# Designing a minibinder for a Helicobacter thioesterase domain-containing protein

Target sequence: MAHITKKYDFIAEFFDIDSMGVMWHGNYVRYMEAARCRFLDEVGFSYLKMKEAGFALPVVKLDCKYIAPIEFNKRFCIEVELLEFECFFRLGYRFVDISGARLCQAHTSQVAILLESKETCLYLPSEFRESLSAFINHAK

Starting binder sequence: SEELQDEFERVWRKAKSLFSFAQDRFEKKGPTPEREAKMEALKAIFSEIEGTERQTRAALKAGNDNTARELLERLKELTDEFERVYR

Predicted structure:
């Protein structure tokens, strides 16, 4: 069950499309990143702020289930679901069309790595976890 | 009580996250006798955590708050033990 879900609107661009007339499967990952960046901006803890705070948050696991194709100029929404933020930053991504029909379901898991030491953090940095908690509580 | 239920869910989420993280790290580092023994110990602790979680959830559902508080404290102790063994 998600702590919070946020929706972000997109439109498939010409260069997203493969020779079969549908979004190339790798571009889903680019859209996931775009949606994640919008989510983090709303939280107030962008990747730039992470760098300033001394850590990186690399993706260490990704899965994708392609349900229905996305064609050129199709409008779609990505519902970003915050699933976990203790040891992993875990997000779910639901790609849906304007009617709510499922297009793709995906997940990412990210861990925090300290930039100076290169050590992987057991827990996500406290400033980040607190920002996420505040964001969740404010939205309720 | 709602406060007790919320605390229980937070503790349980922490425990699940710790186990998931430990599994991921051990898979990436590959097996050694020491890592395999540690992972076996962590699995045993997590099995006790899972059993305690089920008992705590049942006590909360039945409205047995005193029992649930005692079980929740055990869940916290087991979670702390897990972290100590992992580190």
């Amino acid at each position: 069950m998600a702590h919070i879900t946020k929706k972000y609107d997109f439109i498939a661009e010409f260069f997203d499309i493969d020779s079969m007339g549908v979004m190339w499967h790798g571009n889903y990952v680019r859209y996931m990143e775009a949606a994640r960046c919008r989510f983090l901006d709303e939280v107030g803890f962008s990747y730039l702020k992470m760098k300033e705070a001394g850590f990186a948050l690399p993706v260490v696991k990704l899965d994708c289930k392609y349900i229905a194709p996305i064609e050129f100029n199709k409008r779609f929404c990505i519902e970003v679901e915050l699933l976990e933020f203790e040891c992993f930053f875990r997000l779910g991504y639901r790609f849906v069309d304007i009617s709510g029909a499922r297009l793709c379901q995906a997940h990412t898991s990210q861990v925090a790595i300290l930039l100076e030491s290169k050590e992987t953090c057991l827990y996500l940095p406290s400033e980040f976890r607190e920002s996420l908690s505040a964001f969740i509580n404010h939205a309720k | 009580s709602e406060e007790l239920q919320d605390e229980f869910e937070r503790v349980w989420r922490k425990a699940k996250s710790l186990f998931s993280f430990a599994q991921d790290r051990f898979e990436k580092k590959g097996p050694t006798p020491e890592r395999e023994a540690k992972m076996e110990a962590l699995k045993a602790i997590f099995s006790e955590i899972e059993g305690t979680e089920r008992q705590t959830r049942a006590a909360l559902k039945a409205g047995n708050d005193n029992t649930a508080r005692e079980l929740l404290e055990r869940l916290k102790e087991l979670t702390d033990e897990f972290e100590r063994v992992y580190r």

All structures and changes in binding described here are computed, not measured.

## Design 1: Arg87→Lys

Q: The starting binder is the first parent sequence. What does Arg87→Lys, at its C-terminus, do?

A: Predicted binding is essentially unchanged, and the parent sequence stays. Arginine only grazes target Leu122 and Tyr123, and lysine only grazes Leu122. Either flexible, positive side chain seems to suit this edge of the interface.

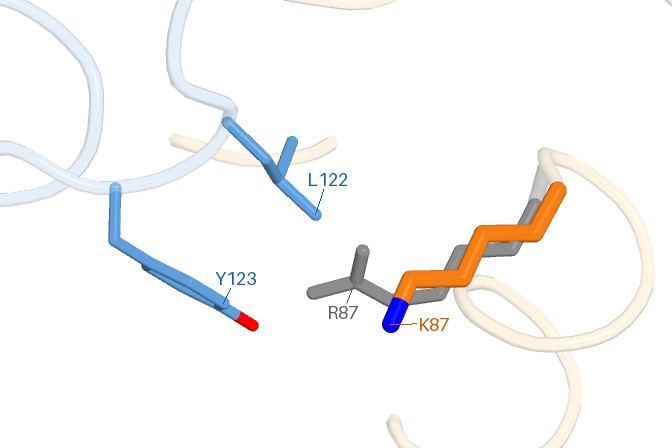
Binder Arg87→Lys near target Leu122 and Tyr123, with the old side chain gray, the new one orange and target residues blue. Only one of the repeated predictions is pictured each time, with dashes for its possible hydrogen bonds; the text counts only contacts that most of the models share.

## Design 2: Glu83→Ala

Q: How does the binder fare with Glu83→Ala in helix 3?

A: Predicted affinity falls, so the replacement is dropped. Glutamate rests against target Leu122 and Tyr123 and hydrogen-bonds to the tyrosine. The alanine design has no reliable pose, but a methyl group presumably lacks both the reach and the polar tip for this job.

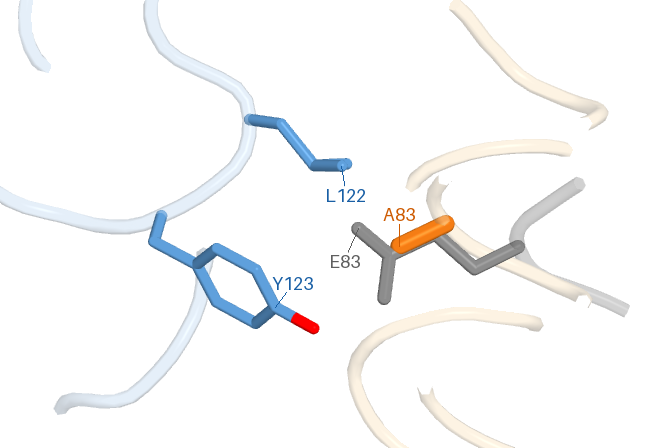
Glu83→Ala near target Leu122 and Tyr123.

## Design 3: Phe21→Ile

Q: What follows from Phe21→Ile in helix 1?

A: Predicted binding is sharply reduced, and the parent sequence stands. Phenylalanine lies against target Cys87, Phe88, Thr120 and Leu122, a largely nonpolar patch. With isoleucine, the binder cannot be placed with confidence. A shorter, branched side chain probably cannot cover the surface as a flat ring does.

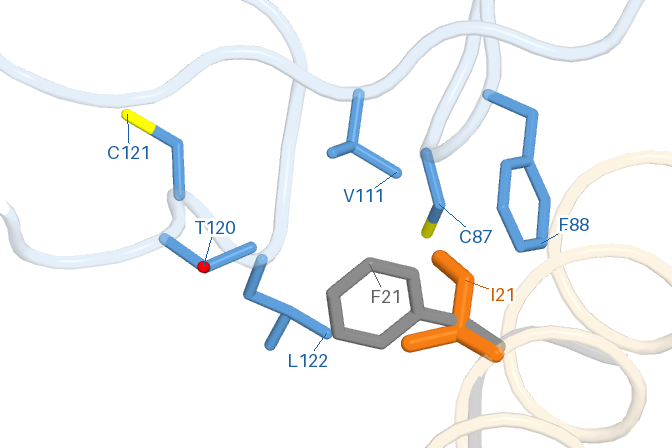
Phe21→Ile, laid onto the parent's pose, with target Cys87, Phe88, Thr120 and Leu122.

## Design 4: Leu18→Lys and Phe21→Leu

Q: What happens when helix 1 takes both Leu18→Lys and Phe21→Leu?

A: Predicted affinity falls steeply, and neither is kept. In the parent sequence, Leu18 nestles against target Cys87, Leu122 and Tyr123, next to the patch under Phe21. No dependable pose emerges for the pair. Burying a charge and removing a ring could each be costly, and this design cannot separate them.

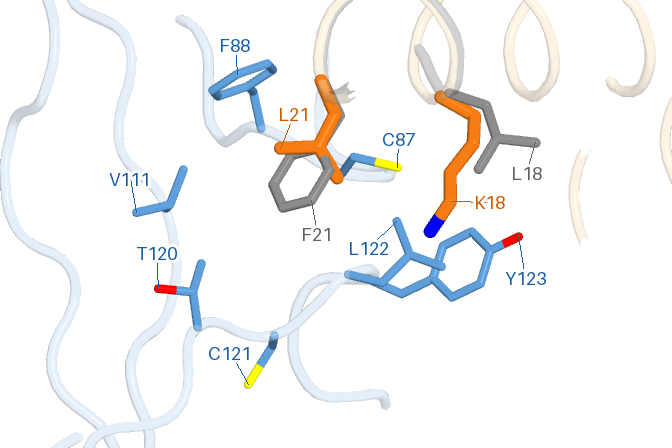
Leu18→Lys and Phe21→Leu, laid onto the parent's pose, with target Cys87, Phe88, Leu122 and Tyr123.

## Design 5: Ser20→Asp and Asp65→Phe

Q: What is the effect of Ser20→Asp in helix 1 together with Asp65→Phe in helix 3?

A: Predicted binding is improved, and this becomes the parent sequence. Serine's hydrogen bond to target Arg90 gives way to a salt bridge, although the aspartate also sits near the like charge of target Glu84. Binder Phe21 additionally reaches target Cys121. Position 65 has no stable target contact before or after. The salt bridge is a plausible cause, but neither replacement is tested alone.

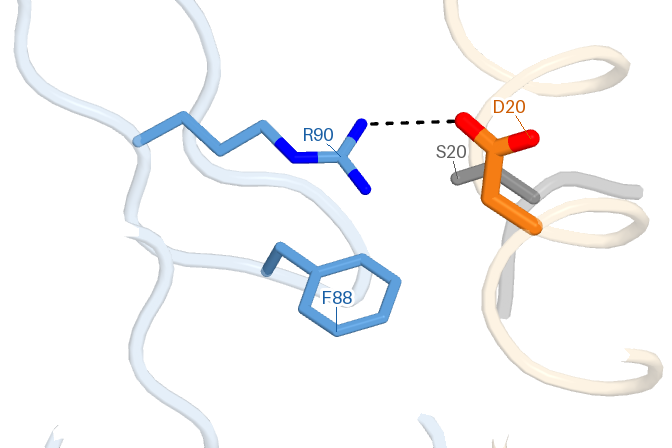
Ser20→Asp with target Phe88 and Arg90.

## Design 6: Leu18→Glu

Q: What does Leu18→Glu do in helix 1?

A: Predicted affinity drops a long way, so leucine stays. The pose becomes too uncertain to read new contacts. Lying against target Cys87, Leu122 and Tyr123 as leucine does would likely strip water from the carboxylate with no positive partner to compensate.

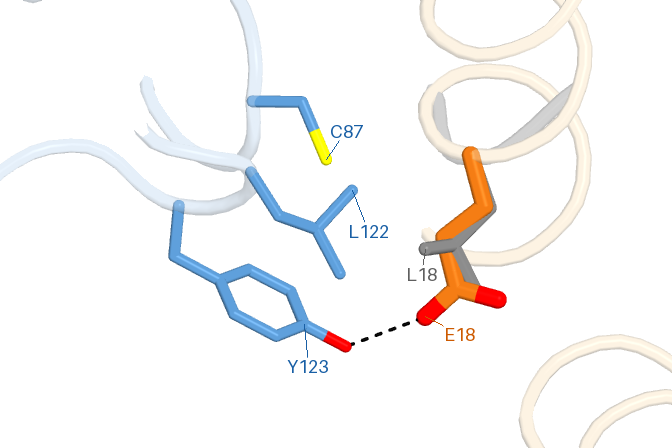
Leu18→Glu with target Cys87, Leu122 and Tyr123.

## Design 7: Ser17→Asn

Q: How does Ser17→Asn in helix 1 compare with the parent sequence?

A: Predicted binding is reduced, and the replacement is set aside. Serine fits against target Glu86 and Cys87, hydrogen-bonding to Glu84 and the Cys87 backbone. Asparagine touches Glu84 and Glu86 but makes neither bond. The site appears to need the size and geometry of a small hydroxyl side chain.

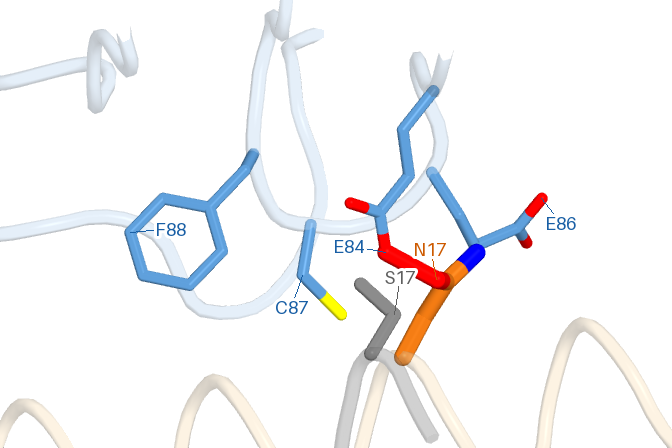
Ser17→Asn with target Glu84, Glu86 and Cys87.

## Design 8: Thr52→Val

Q: What comes of Thr52→Val in helix 2?

A: Predicted binding is about the same, and the parent sequence is retained. Neither of these similarly shaped residues makes lasting contact with the target, so exchanging a hydroxyl for a methyl probably leaves the interface alone.

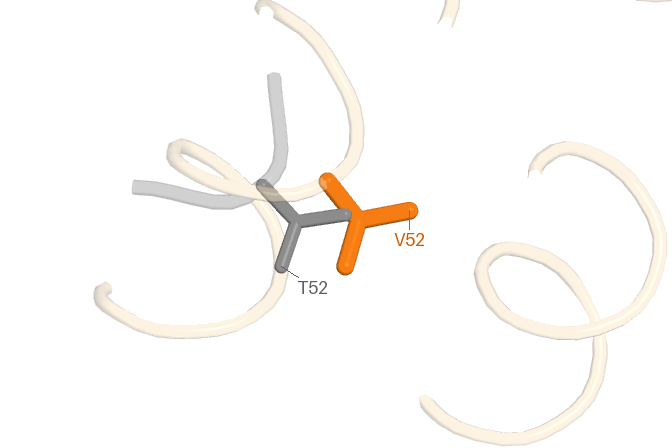
Thr52→Val, with no target residue close enough to draw.

## Design 9: Ser17→Asp

Q: What is the result of Ser17→Asp in helix 1?

A: Predicted affinity falls sharply, and serine remains. No trustworthy pose is found. Aspartate cannot donate a hydrogen bond as serine does, and it would bring negative charge close to target Glu84 and Glu86. That repulsion may explain why it fares worse than neutral asparagine.

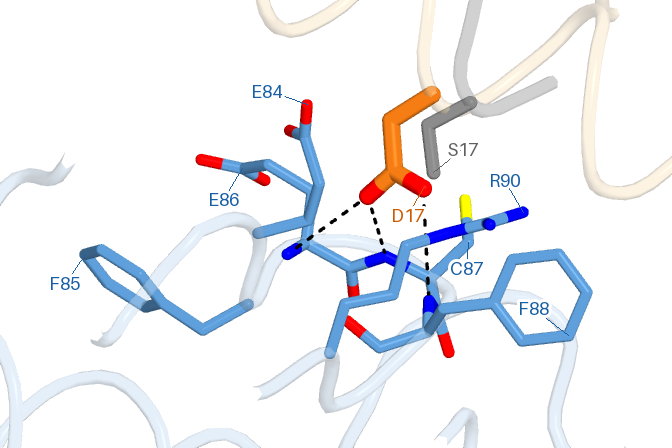
Ser17→Asp with target Glu84, Glu86 and Cys87.

## Design 10: Arg13→Ser

Q: How does the binder respond to Arg13→Ser in helix 1?

A: Predicted binding is effectively unchanged, so the parent sequence keeps arginine. Its long side chain leans on target His3, whereas serine has no persistent partner. That contact seems to contribute little.

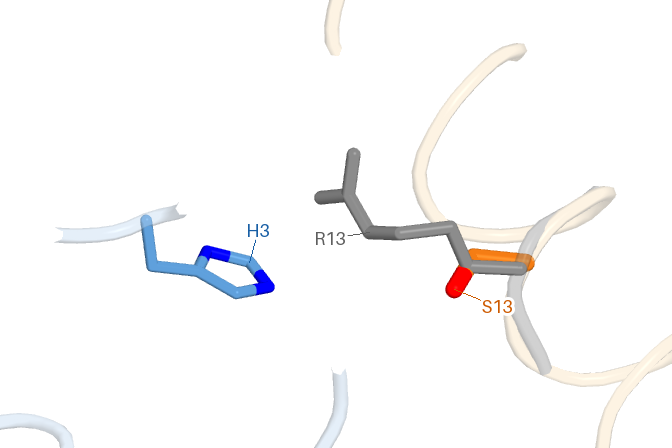
Arg13→Ser near target His3.

## Design 11: Asp24→Trp

Q: What happens with Asp24→Trp in helix 1?

A: Predicted affinity rises, making this the new parent sequence. Aspartate touches only target Phe88, while tryptophan spreads across Val60, Phe88, Val111 and Thr120. The broad indole ring probably buries nonpolar surface that a small, charged residue leaves exposed. The gain comes even though binder Arg25 loses contact with target Thr120.

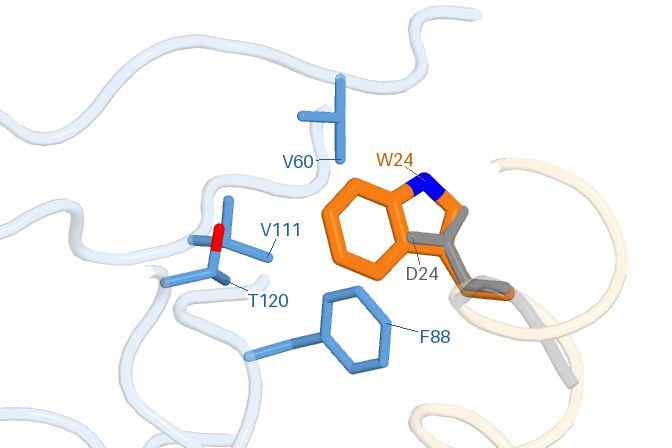
Asp24→Trp with target Val60, Phe88, Val111 and Thr120.

## Design 12: Lys14→Glu and Ser17→Val

Q: How do Lys14→Glu and Ser17→Val, both in helix 1, fare together?

A: Predicted binding is greatly reduced, and both are discarded. Position 14 trades packing against target Tyr123 for a hydrogen bond to it. Valine touches target Glu84 and Cys87 but lacks serine's hydrogen bonds.

Elsewhere, binder Arg13 leaves target His3, binder Leu18 leaves target Cys87, binder Asp20 is no longer close to target Glu84, and binder Arg25 returns to target Thr120. Losing the hydroxyl fits the other results at position 17, but Lys14→Glu may share responsibility.

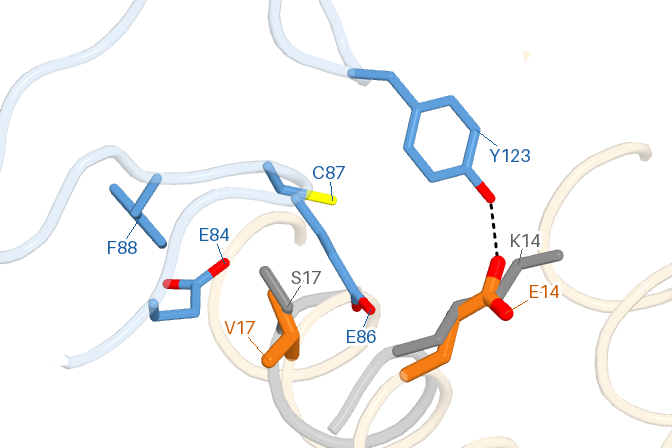
Lys14→Glu and Ser17→Val with target Glu84, Cys87 and Tyr123.

## Design 13: Phe21→Ile and Glu83→Leu

Q: What does combining Phe21→Ile in helix 1 with Glu83→Leu in helix 3 do?

A: Predicted affinity falls heavily, and the parent sequence stays. The binder's placement is uncertain. The pair removes the ring that covers target Phe88 and its neighbors, along with the carboxylate that bonds to target Tyr123. Phe21→Ile alone causes a large predicted loss in design 3, so it may suffice here, and the effect of Glu83→Leu is unknown.

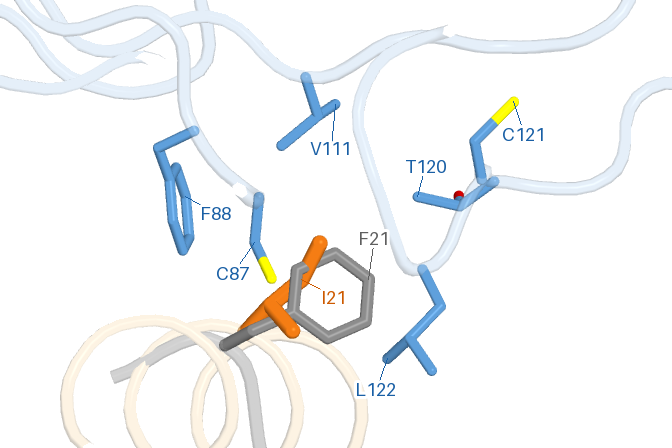
Phe21→Ile with target Cys87, Phe88, Thr120, Cys121 and Leu122.

## Design 14: Phe21→Leu

Q: What does Phe21→Leu in helix 1 do on its own?

A: Predicted binding is much reduced, so phenylalanine is kept. Leucine still meets target Cys87, Phe88 and Leu122 but misses Thr120 and Cys121. Binder Arg25 regains contact with target Thr120 without rescuing the design. Together with isoleucine, this suggests that the site needs the ring's size and shape as well as its hydrophobicity.

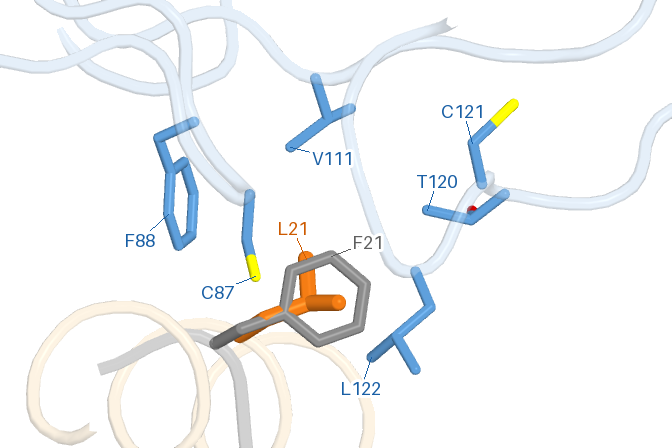
Phe21→Leu with target Cys87, Phe88, Thr120, Cys121 and Leu122.

## Design 15: Arg87→Tyr

Q: What is the effect of Arg87→Tyr at the binder's C-terminus?

A: Predicted affinity falls, and arginine stays. Tyrosine settles against target Leu122, where arginine only brushes Leu122 and Tyr123. The contacts do not explain the loss. Since lysine is tolerated, positive charge or flexibility may matter here.

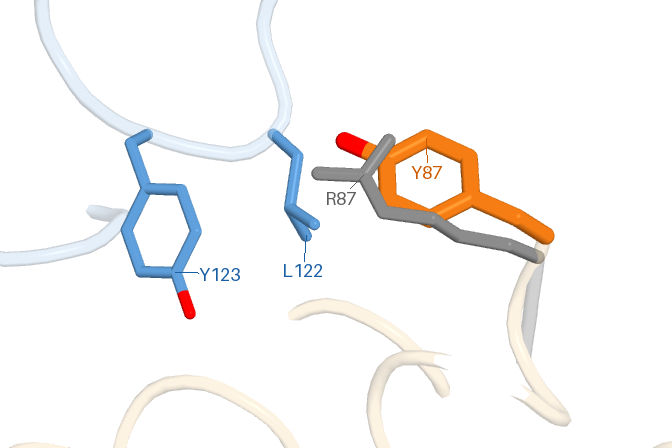
Arg87→Tyr near target Leu122 and Tyr123.

## Design 16: Leu18→Phe

Q: How does Leu18→Phe in helix 1 turn out?

A: Predicted binding is strongly reduced, and the replacement is not carried forward. Phenylalanine keeps leucine's contact with target Leu122 but loses Cys87 and Tyr123. In helix 3, binder Glu83 stops packing against target Leu122 and Tyr123, and binder Tyr86 leaves target Leu122. The ring may be too bulky, disturbing how both helices sit on this loop.

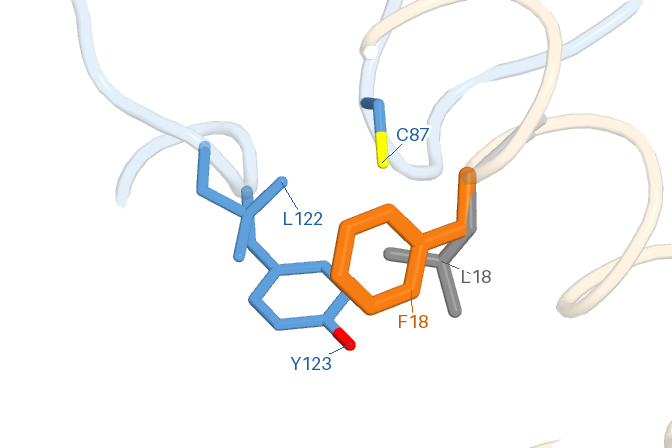
Leu18→Phe with target Cys87, Leu122 and Tyr123.

## Design 17: Lys28→Leu

Q: What follows from Lys28→Leu in helix 1?

A: Predicted binding is improved, and this design becomes the parent sequence. Neither lysine nor leucine holds a contact with the target, but nearby binder Arg25 gains a hydrogen bond to target Thr120. The effect is probably indirect, perhaps through steadying the helix, though the contacts do not show how.

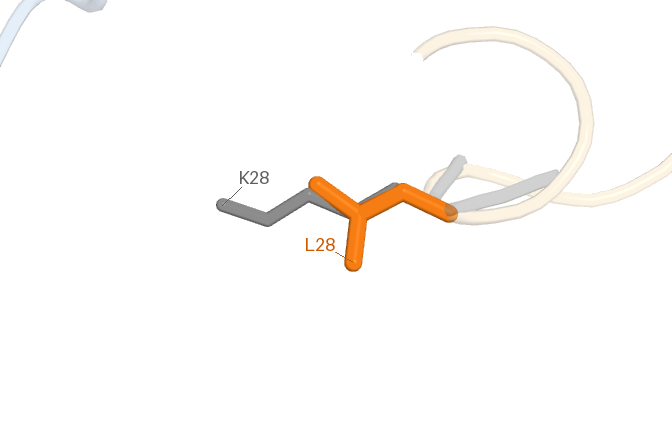
Lys28→Leu, with no target residue close enough to draw.

## The final design

Design 17 is the best overall, carrying Ser20→Asp, Asp24→Trp, Lys28→Leu and Asp65→Phe. Its predicted binding is greatly improved over the starting binder, and its interface is modelled with confidence.

Final binder sequence: SEELQDEFERVWRKAKSLFDFAQWRFELKGPTPEREAKMEALKAIFSEIEGTERQTRAALKAGNFNTARELLERLKELTDEFERVYR

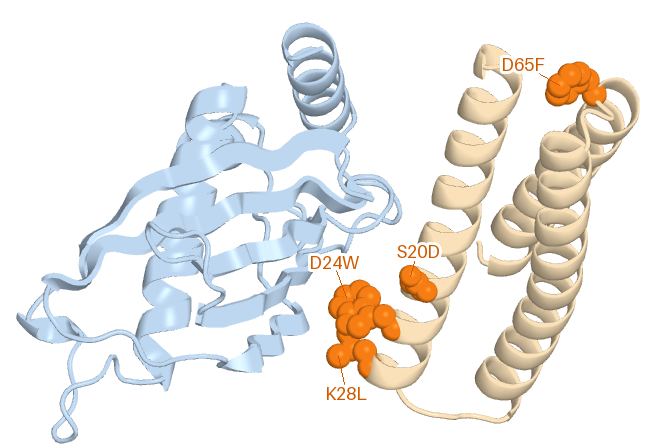
The final complex, with the target pale blue, the binder pale orange and side chains that differ from the start as orange spheres.

## What this target wants from a binder

The predictions favor a closely fitted nonpolar core on binder helix 1. Position 18 suits leucine, against target Cys87, Leu122 and Tyr123. Position 21 suits phenylalanine, spanning target Cys87, Phe88 and Thr120 to Leu122. Tryptophan at position 24 extends the covered surface to target Val60 and Val111.

Around that core, they favor well-placed polar groups: binder Ser17 bonding to target Glu84 and the Cys87 backbone, and binder Glu83 bonding to target Tyr123. Binder Asp20 pairs with target Arg90, though its benefit is seen only alongside Asp65→Phe. Leucine at binder position 28 appears to help indirectly. Binder positions 13 and 52 tolerate the replacements tried.

The predictions argue against charge or an aromatic ring at binder position 18, smaller aliphatic residues at 21, alanine at 83 and tyrosine at 87. They also disfavor giving up the serine at 17, especially for a negative charge facing the target's glutamates.